Engineer: The target is the iron-only hydrogenase system regulator from Halobacteroidaceae: MANNENAIVALQLDERGDFAPDMQKILTKYGDNIKTRIGLHNYSDDQGLILLQFSGQSNSLAEFKAEVNNINSLSYKAMNLSFH

The starting antibody Fv, with its heavy (HC) and light (LC) chains each numbered sequentially, is: VH: DVQLQESGPSLVKPSQTLSLTCSVTGDSITSGAWSWIRKFPGNRLEYMGFVYYTGNKKYNPSLKSRISITRDTSKNQYYLDLNSVTTEDTATYYCANHYLDYWGQGTLVTVSA VL: DIVLTQSPATLSVTPGNSVSLSCRASQSTDFLLHWYQQKSHESPRLLIKYVDELASGIPSRFSGSGSGTDFTLSINSVETEDFGMYFCQQLAKYPYTFGGGTKLEIK

The two are predicted to dock like this:
């Protein structure tokens, strides 16, 4: 079975704003997996950054990544936290 | 449960617009994302694009100047328009939900003079 | 675009034997890779999600493995209903490209 995974996910949204409701819907859908959410204002002049602590079965993270990939102007970087 | 059905012409002339309808039953098109995929002769599959439940769309860059995906939520239908077709657009066209676990049966569209 | 290369193009097998189908990506897919089966005159059917998760209703003789750029679909004890085309698809980078397919046929 898939292993439970912990990850740090950075979500970057460019400043178009058209897809902010789509992003919020995704974050709500995965609310049980998102243990911490930190907004970083002014990370870059034209971009917003949100850091997430994501926890769940390994397919949960993959599903989340795929949903993010569907959104124009939204991108992710993820670091799995496997301390062993 | 969820069923998708493609409809539209089976023959389109070069330079015309190919227009297809996908009728969805068993789910609302406002609750997910809905895709068009095509399969060319020789078994090559191409993801064409999708419409998200908010109305937002994403198109394959190879088609972006020619493709339009729209929807009519009152009819629970979504549509493909592909402009300026050539014989290279001859393919079987499928509608499918975004996760590709529900597909229509496919419709062969031939582009020929 | 991410290019998916499937091999072999055709695989002949006697029912009861086991097989493995390869899908190799031109860059990492971050585990965002699916497998589909398409039998003659049918629509594609989702078999495996995210490298190794069986889709609903798919027999346990199907399994997936791999990581990075190298992925495998395995069929343990092939049955006659398994013959047809098999495609991989990546969802890591739009457009969500498919591999060229492997035809599984009776030996």
């Amino acid at each position: 079975m898939a292993n439970n995974e912990n990850a740090i996910v950075a979500l970057q949204l460019d400043e178009r704003g058209d897809f902010a409701p789509d992003m919020q819907k995704i974050l709500t859908k995965y609310g049980d997996n998102i243990k911490t959410r930190i907004g970083l204002h002014n990370y870059s002049d034209d971009q917003g950054l949100i850091l997430l602590q994501f926890s769940g079965q390994s397919n949960s993270l993959a599903e989340f990544k795929a949903e993010v990939n569907n959104i124009n102007s939204l991108s992710y970087k993820a670091m799995n936290l496997s301390f062993h | 449960d969820v069923q998708l059905q493609e409809s539209g012409p089976s023959l389109v002339k070069p330079s015309q617009t190919l227009s297809l309808t996908c009728s969805v039953t068993g789910d609302s098109i406002t609750s997910g994302a809905w895709s068009w995929i095509r399969k060319f002769p020789g078994n090559r599959l191409e993801y064409m694009g999708f419409v998200y439940y908010t109305g937002n769309k994403k198109y394959n860059p190879s088609l972006k100047s020619r493709i339009s995906i729209t929807r009519d939520t009152s009819k629970n239908q979504y549509y493909l328009d592909l402009n300026s077709v050539t014989t290279e657009d001859t393919a079987t066209y499928y509608c499918a939900n975004h996760y590709l676990d529900y597909w229509g049966q496919g419709t062969l569209v031939t582009v020929s003079a | 675009d991410i290019v998916l290369t499937q091999s072999p193009a055709t695989l002949s097998v006697t029912p009861g034997n086991s097989v493995s189908l390869s899908c190799r990506a031109s860059q990492s897919t971050d585990f965002l890779l699916h497998w589909y089966q398409q039998k003659s005159h049918e629509s594609p059917r989702l078999l495996i999600k995210y490298v190794d998760e069986l889709a609903s209703g798919i027999p346990s003789r199907f399994s997936g493995s791999g990581s990075g750029t190298d992925f495998t679909l395995s069929i343990n004890s092939v049955e006659t209903e398994d013959f047809g085309m098999y495609f991989c698809q990546q969802l890591a980078k739009y457009p969500y490209t498919f591999g060229g397919g492997t035809k599984l046929e009776i030996k």

Analyst: All structures and binding outcomes here are computer predictions, not measurements.

Engineer: What happens with HC Y52->F and LC A92->N?

Analyst: This mutant is predicted to bind better and becomes the reference. HC Y52 rests on target D22 and I71, while phenylalanine also reaches F19, I26 and N70. Losing the hydroxyl plausibly suits this largely hydrophobic patch. LC N92 keeps the backbone hydrogen bond to target N69 and adds one to K65, so either replacement could be responsible.

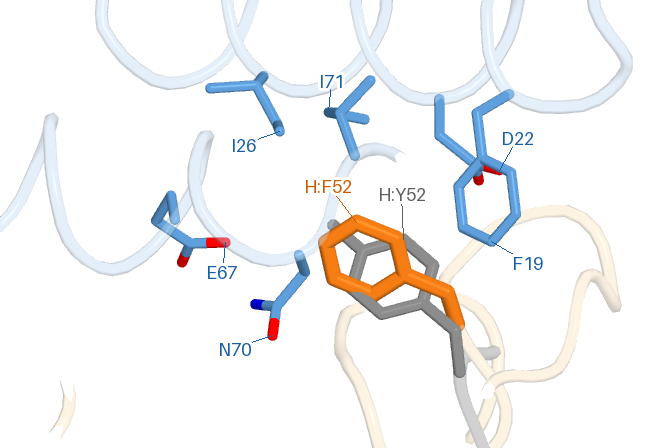
HC Y52->F near target F19, D22, I26 and I71, with the old side chain gray, the new one orange and target residues blue. Each close-up shows one of several predicted models, with close polar atoms joined by dashes; the text counts only contacts that most of the models share.

Engineer: Next, HC Y53->N with HC H98->S?

Analyst: Predicted binding is far worse. In the reference, HC Y53 lies against target K25 and I26 and hydrogen-bonds to E67, while HC H98 bonds to N70. The smaller side chains may fall short, but the mutant has no reliable pose to inspect.

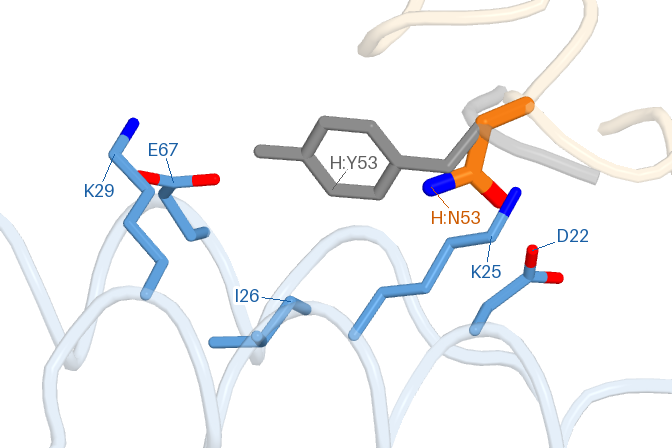
HC Y53->N near target K25, I26 and E67.

Engineer: How about HC N56->H and LC N92->Y?

Analyst: That pair is predicted to bind worse. Histidine keeps the contacts with target F19 and D22 but loses those with D18, and LC Y92 gives up the hydrogen bond to target K65. The compact asparagines may fit these polar partners more easily.

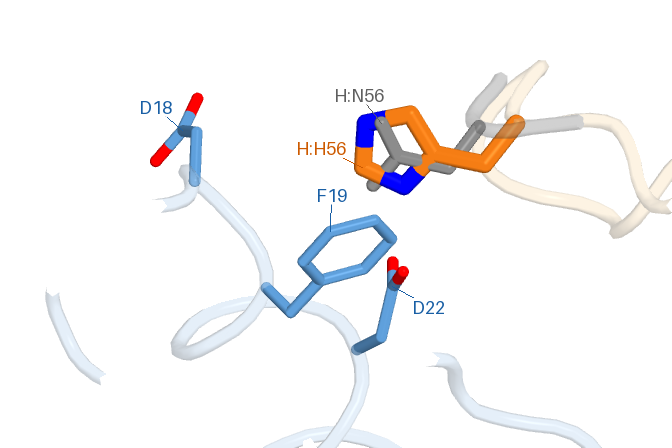
HC N56->H near target D18, F19 and D22.

Engineer: And HC Y53->F with LC D30->E?

Analyst: The prediction is worse binding. Without the hydroxyl, HC F53 cannot hydrogen-bond to target E67, and it also leaves I26. LC E30 preserves the salt bridge to target K65 with a longer side chain. Either could carry the cost.

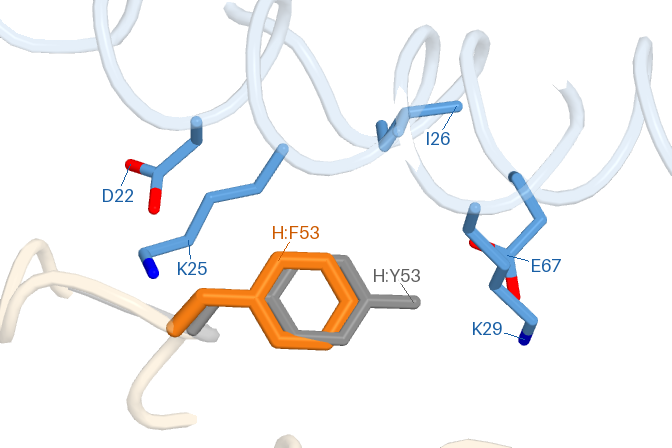
HC Y53->F near target K25, I26 and E67.

Engineer: What do HC Y53->W and HC Y99->H do?

Analyst: They are predicted to bind far worse. Tryptophan still covers target K25 and I26, but the hydrogen bonds to D22 and E67 go. HC H99 bonds to target E67 without packing against it as tyrosine does. One ring may be too bulky and the other too small.

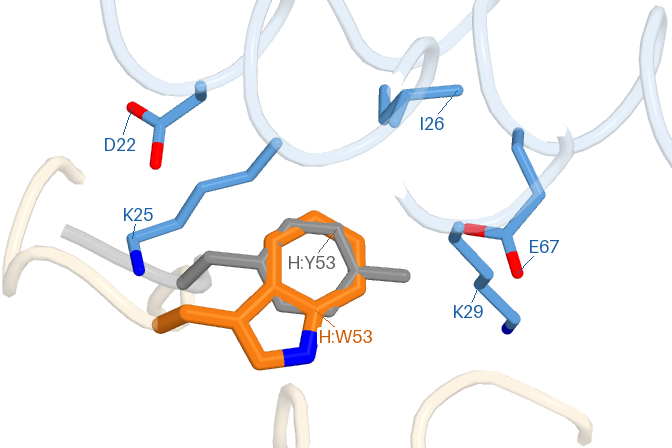
HC Y53->W near target D22, K25, I26 and E67.

Engineer: Suppose we take HC Y53->I and LC Y96->R?

Analyst: Far worse binding is expected. The replacements remove the tyrosines that hydrogen-bond to target E67 and N70, respectively. No dependable pose emerges, so the cause stays open.

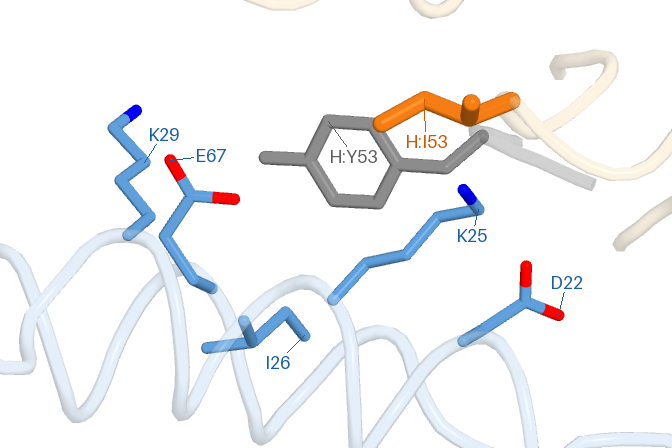
HC Y53->I near target K25, I26 and E67.

Engineer: What about HC Y99->H with LC Y50->R?

Analyst: This mutant is predicted to bind far worse. Arginine forms a salt bridge with target E63 but abandons N59 and A62, which LC Y50 covers. Histidine again loses the packing on target E67. The new charge pair apparently cannot make up for the lost surface contact.

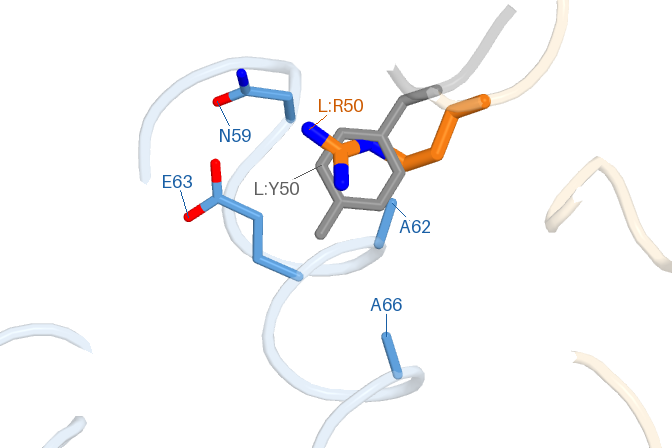
LC Y50->R near target N59, A62 and E63.

Engineer: How do HC H98->I, HC D101->Y and LC E53->T fare?

Analyst: Together they are predicted to bind better, and all three enter the reference. LC T53 keeps the hydrogen bond to target N59 while removing a negative charge near E63, which probably eases repulsion. HC I98 trades a hydrogen bond to target N70 for packing, and neighbouring HC Y99 gains contacts with A66 and N70. HC 101 makes no lasting contact either way. No replacement can be credited alone.

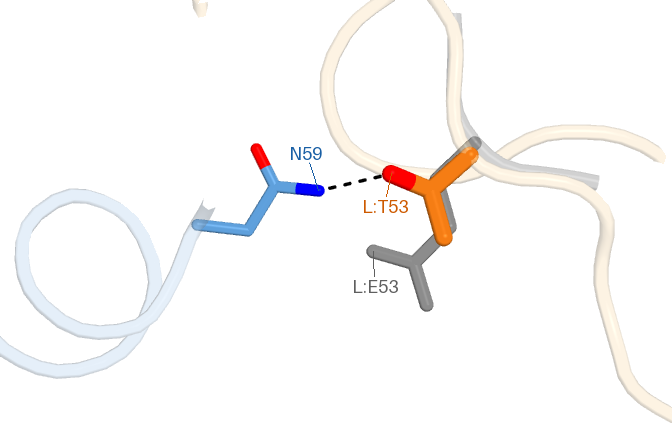
LC E53->T beside target N59.

Engineer: Then HC T54->D, HC Y99->R and LC Y50->V?

Analyst: Binding is predicted to be far worse, with no trustworthy pose. HC T54 hydrogen-bonds to target D22, so aspartate there could be repelled. The other replacements remove rings lying against target A66 and E67, and N59, A62 and E63.

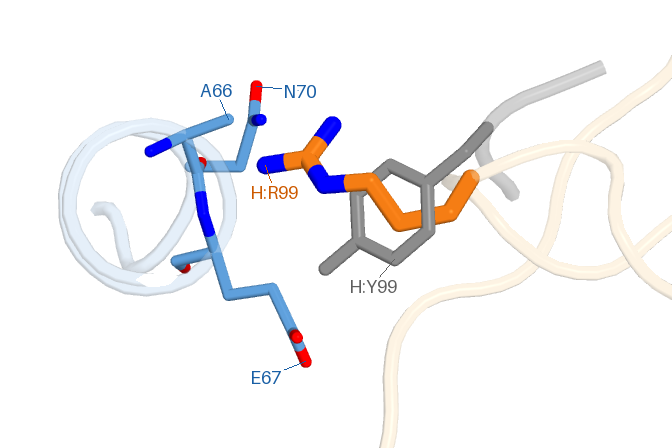
HC Y99->R near target A66, E67 and N70.

Engineer: What comes of HC K58->R and LC F31->N?

Analyst: The pair is predicted to bind better and becomes the reference. HC K58 only grazes the target, whereas arginine hydrogen-bonds to the backbone of N69 and N70 and rests against N72. Its guanidinium group suits backbone carbonyls, making it the likelier contributor. LC 31 has no persistent contact before or after, though it could act indirectly.

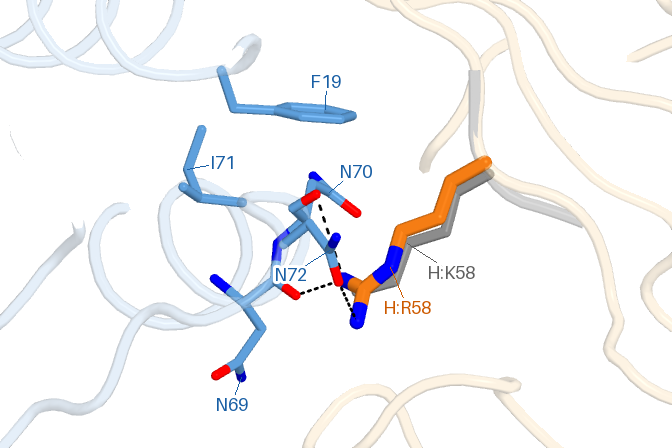
HC K58->R near target N69, N70 and N72.

Engineer: And HC F52->W, LC L32->R and LC N92->I?

Analyst: Predicted binding becomes far worse, and no convincing pose remains. Tryptophan may crowd the patch that HC F52 fills, and arginine puts a positive charge where LC L32 touches target K65. LC N92 bonds to target N69 through its backbone, so isoleucine's effect is unclear.

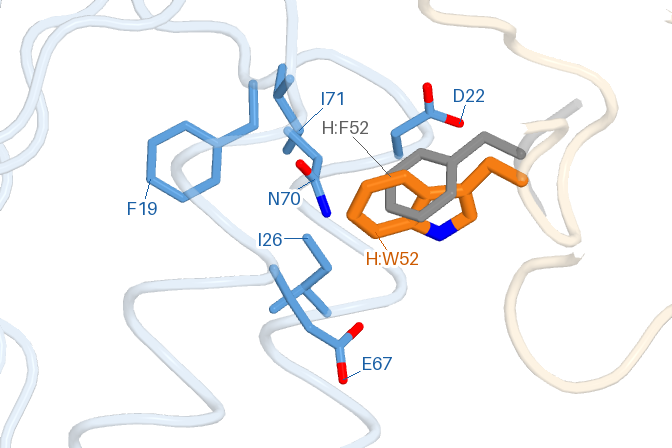
HC F52->W near target F19, I26 and I71.

Engineer: What of HC Y53->L with LC L32->F?

Analyst: They are predicted to bind far worse. Leucine touches target K25 and I26 but loses the tyrosine's contacts with K29 and E67. LC F32 meets target A62 and K65 as before, yet contacts elsewhere on both chains slip, suggesting a disturbed fit.

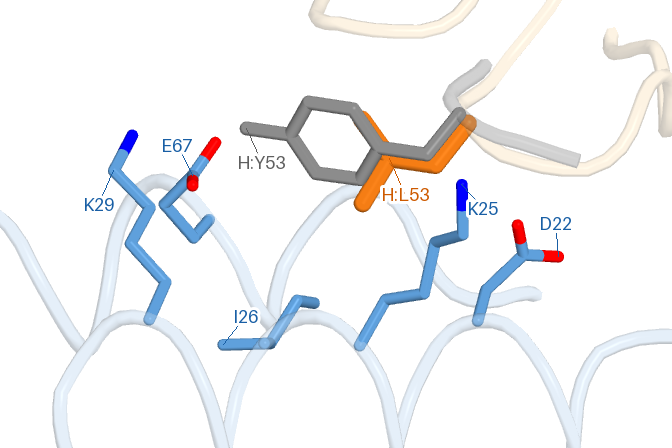
HC Y53->L near target K25, I26, K29 and E67.

Engineer: How does HC Y53->F do alongside HC K57->T?

Analyst: Predicted binding is about the same, so the reference stays. HC F53 still lies on target K25 but loses the hydrogen bonds to D22, K29 and E67, which seem dispensable here. HC 57 only brushes target F19 with either side chain.

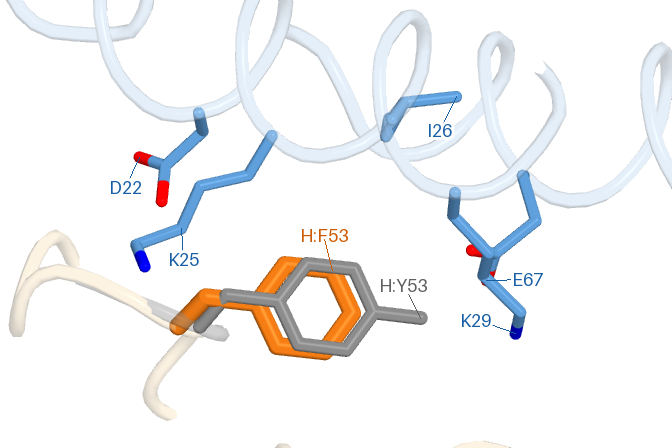
HC Y53->F near target D22, K25, K29 and E67.

Engineer: And HC T54->S with HC Y99->L?

Analyst: Little changes in predicted binding, and neither is kept. Serine retains the hydrogen bonds to target D22 but loses the packing around P21 and K25. Leucine gives up the bonds to target E67 and N70 while packing against E63, A66 and E67. Compared with the histidine mutants, this hints that packing matters more than hydrogen bonding at HC 99.

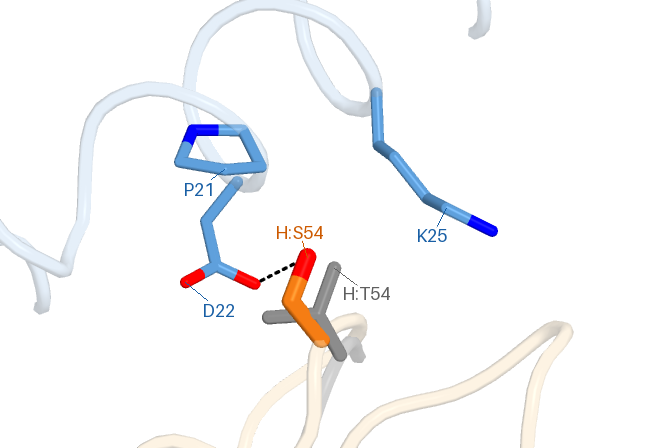
HC T54->S near target P21, D22 and K25.

Engineer: What about HC F52->I, LC D30->E and LC Y50->L?

Analyst: This mutant is predicted to bind far worse. Isoleucine touches only target D22, leaving F19, I26, N70 and I71, so hydrophobicity alone seems insufficient. LC E30 keeps the salt bridge to target K65 but loses the hydrogen bond to Y76. LC L50 retains the tyrosine's partners.

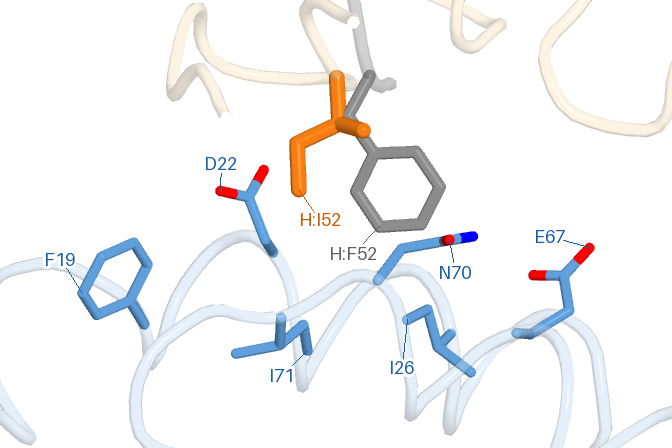
HC F52->I near target F19, D22, I26 and I71.

Engineer: And HC Y53->F paired with LC Y94->F?

Analyst: Binding is predicted to be essentially unchanged, and the reference stands. HC F53 packs against target K25 and E67 without hydrogen bonds, again suggesting that the ring matters more than the hydroxyl. LC 94 makes no regular contact in either form. The earlier setback with HC F53 may therefore reflect LC E30, or the different reference.

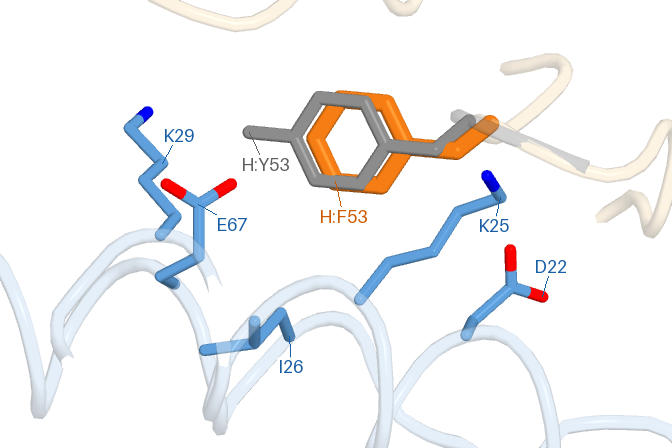
HC Y53->F near target K25, K29 and E67.

Engineer: What happens with HC F52->N, HC I98->N and LC D30->V?

Analyst: The prediction is far worse binding. The asparagines hydrogen-bond to target D22 and N70, respectively, but the packing of HC F52 disappears. Valine loses both the salt bridge to target K65 and the bond to Y76. Those losses probably outweigh the new bonds.

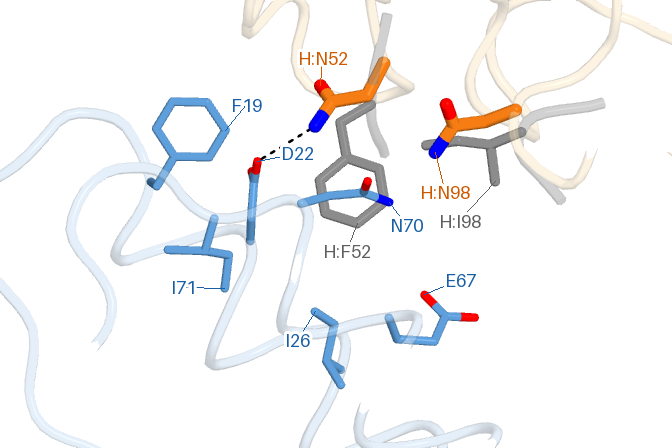
HC F52->N and HC I98->N near target F19, D22, I26, N70 and I71.

Engineer: Which design comes out best overall?

Analyst: The reference carrying HC F52, R58, I98 and Y101 with LC N31, T53 and N92, which is predicted to bind far better than the start: VH: DVQLQESGPSLVKPSQTLSLTCSVTGDSITSGAWSWIRKFPGNRLEYMGFVFYTGNKRYNPSLKSRISITRDTSKNQYYLDLNSVTTEDTATYYCANIYLYYWGQGTLVTVSA VL: DIVLTQSPATLSVTPGNSVSLSCRASQSTDNLLHWYQQKSHESPRLLIKYVDTLASGIPSRFSGSGSGTDFTLSINSVETEDFGMYFCQQLNKYPYTFGGGTKLEIK

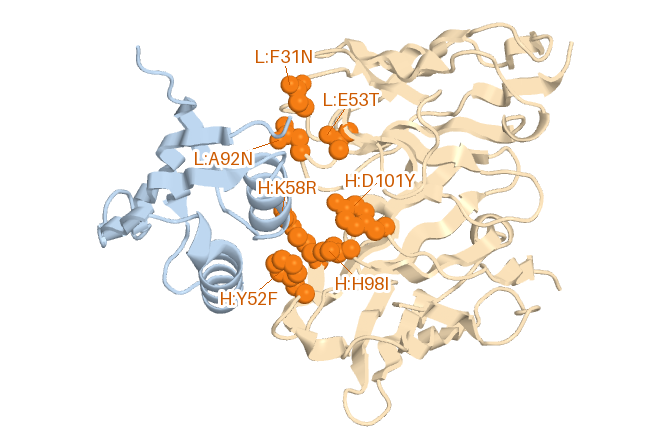
The final complex, with the target pale blue, the binder pale orange and side chains that differ from the start as orange spheres.

Engineer: So what does this target want from a binder?

Analyst: The predictions favor phenylalanine at HC 52 against target F19, I26 and I71, and tyrosine or phenylalanine at HC 53 along K25. Target D22 suits small, neutral hydrogen-bonding residues at HC 54 and 56. Around target N69 and N70, the best design uses HC R58, LC Y96 and the backbone of LC 91 and 92. Tyrosine or leucine at HC 99 covers target A66 and E67, with LC L32 and Y50 around A62. Aspartate is favored at LC 30 for target K65 and Y76, and a neutral residue at LC 53 near E63.

The predictions argue against acids beside target D22 or E63, a positive charge against K65, larger or non-aromatic side chains at HC 52 and 53, and trading broad packing for an isolated polar contact. Since the replacements come in groups, each of these preferences remains an inference.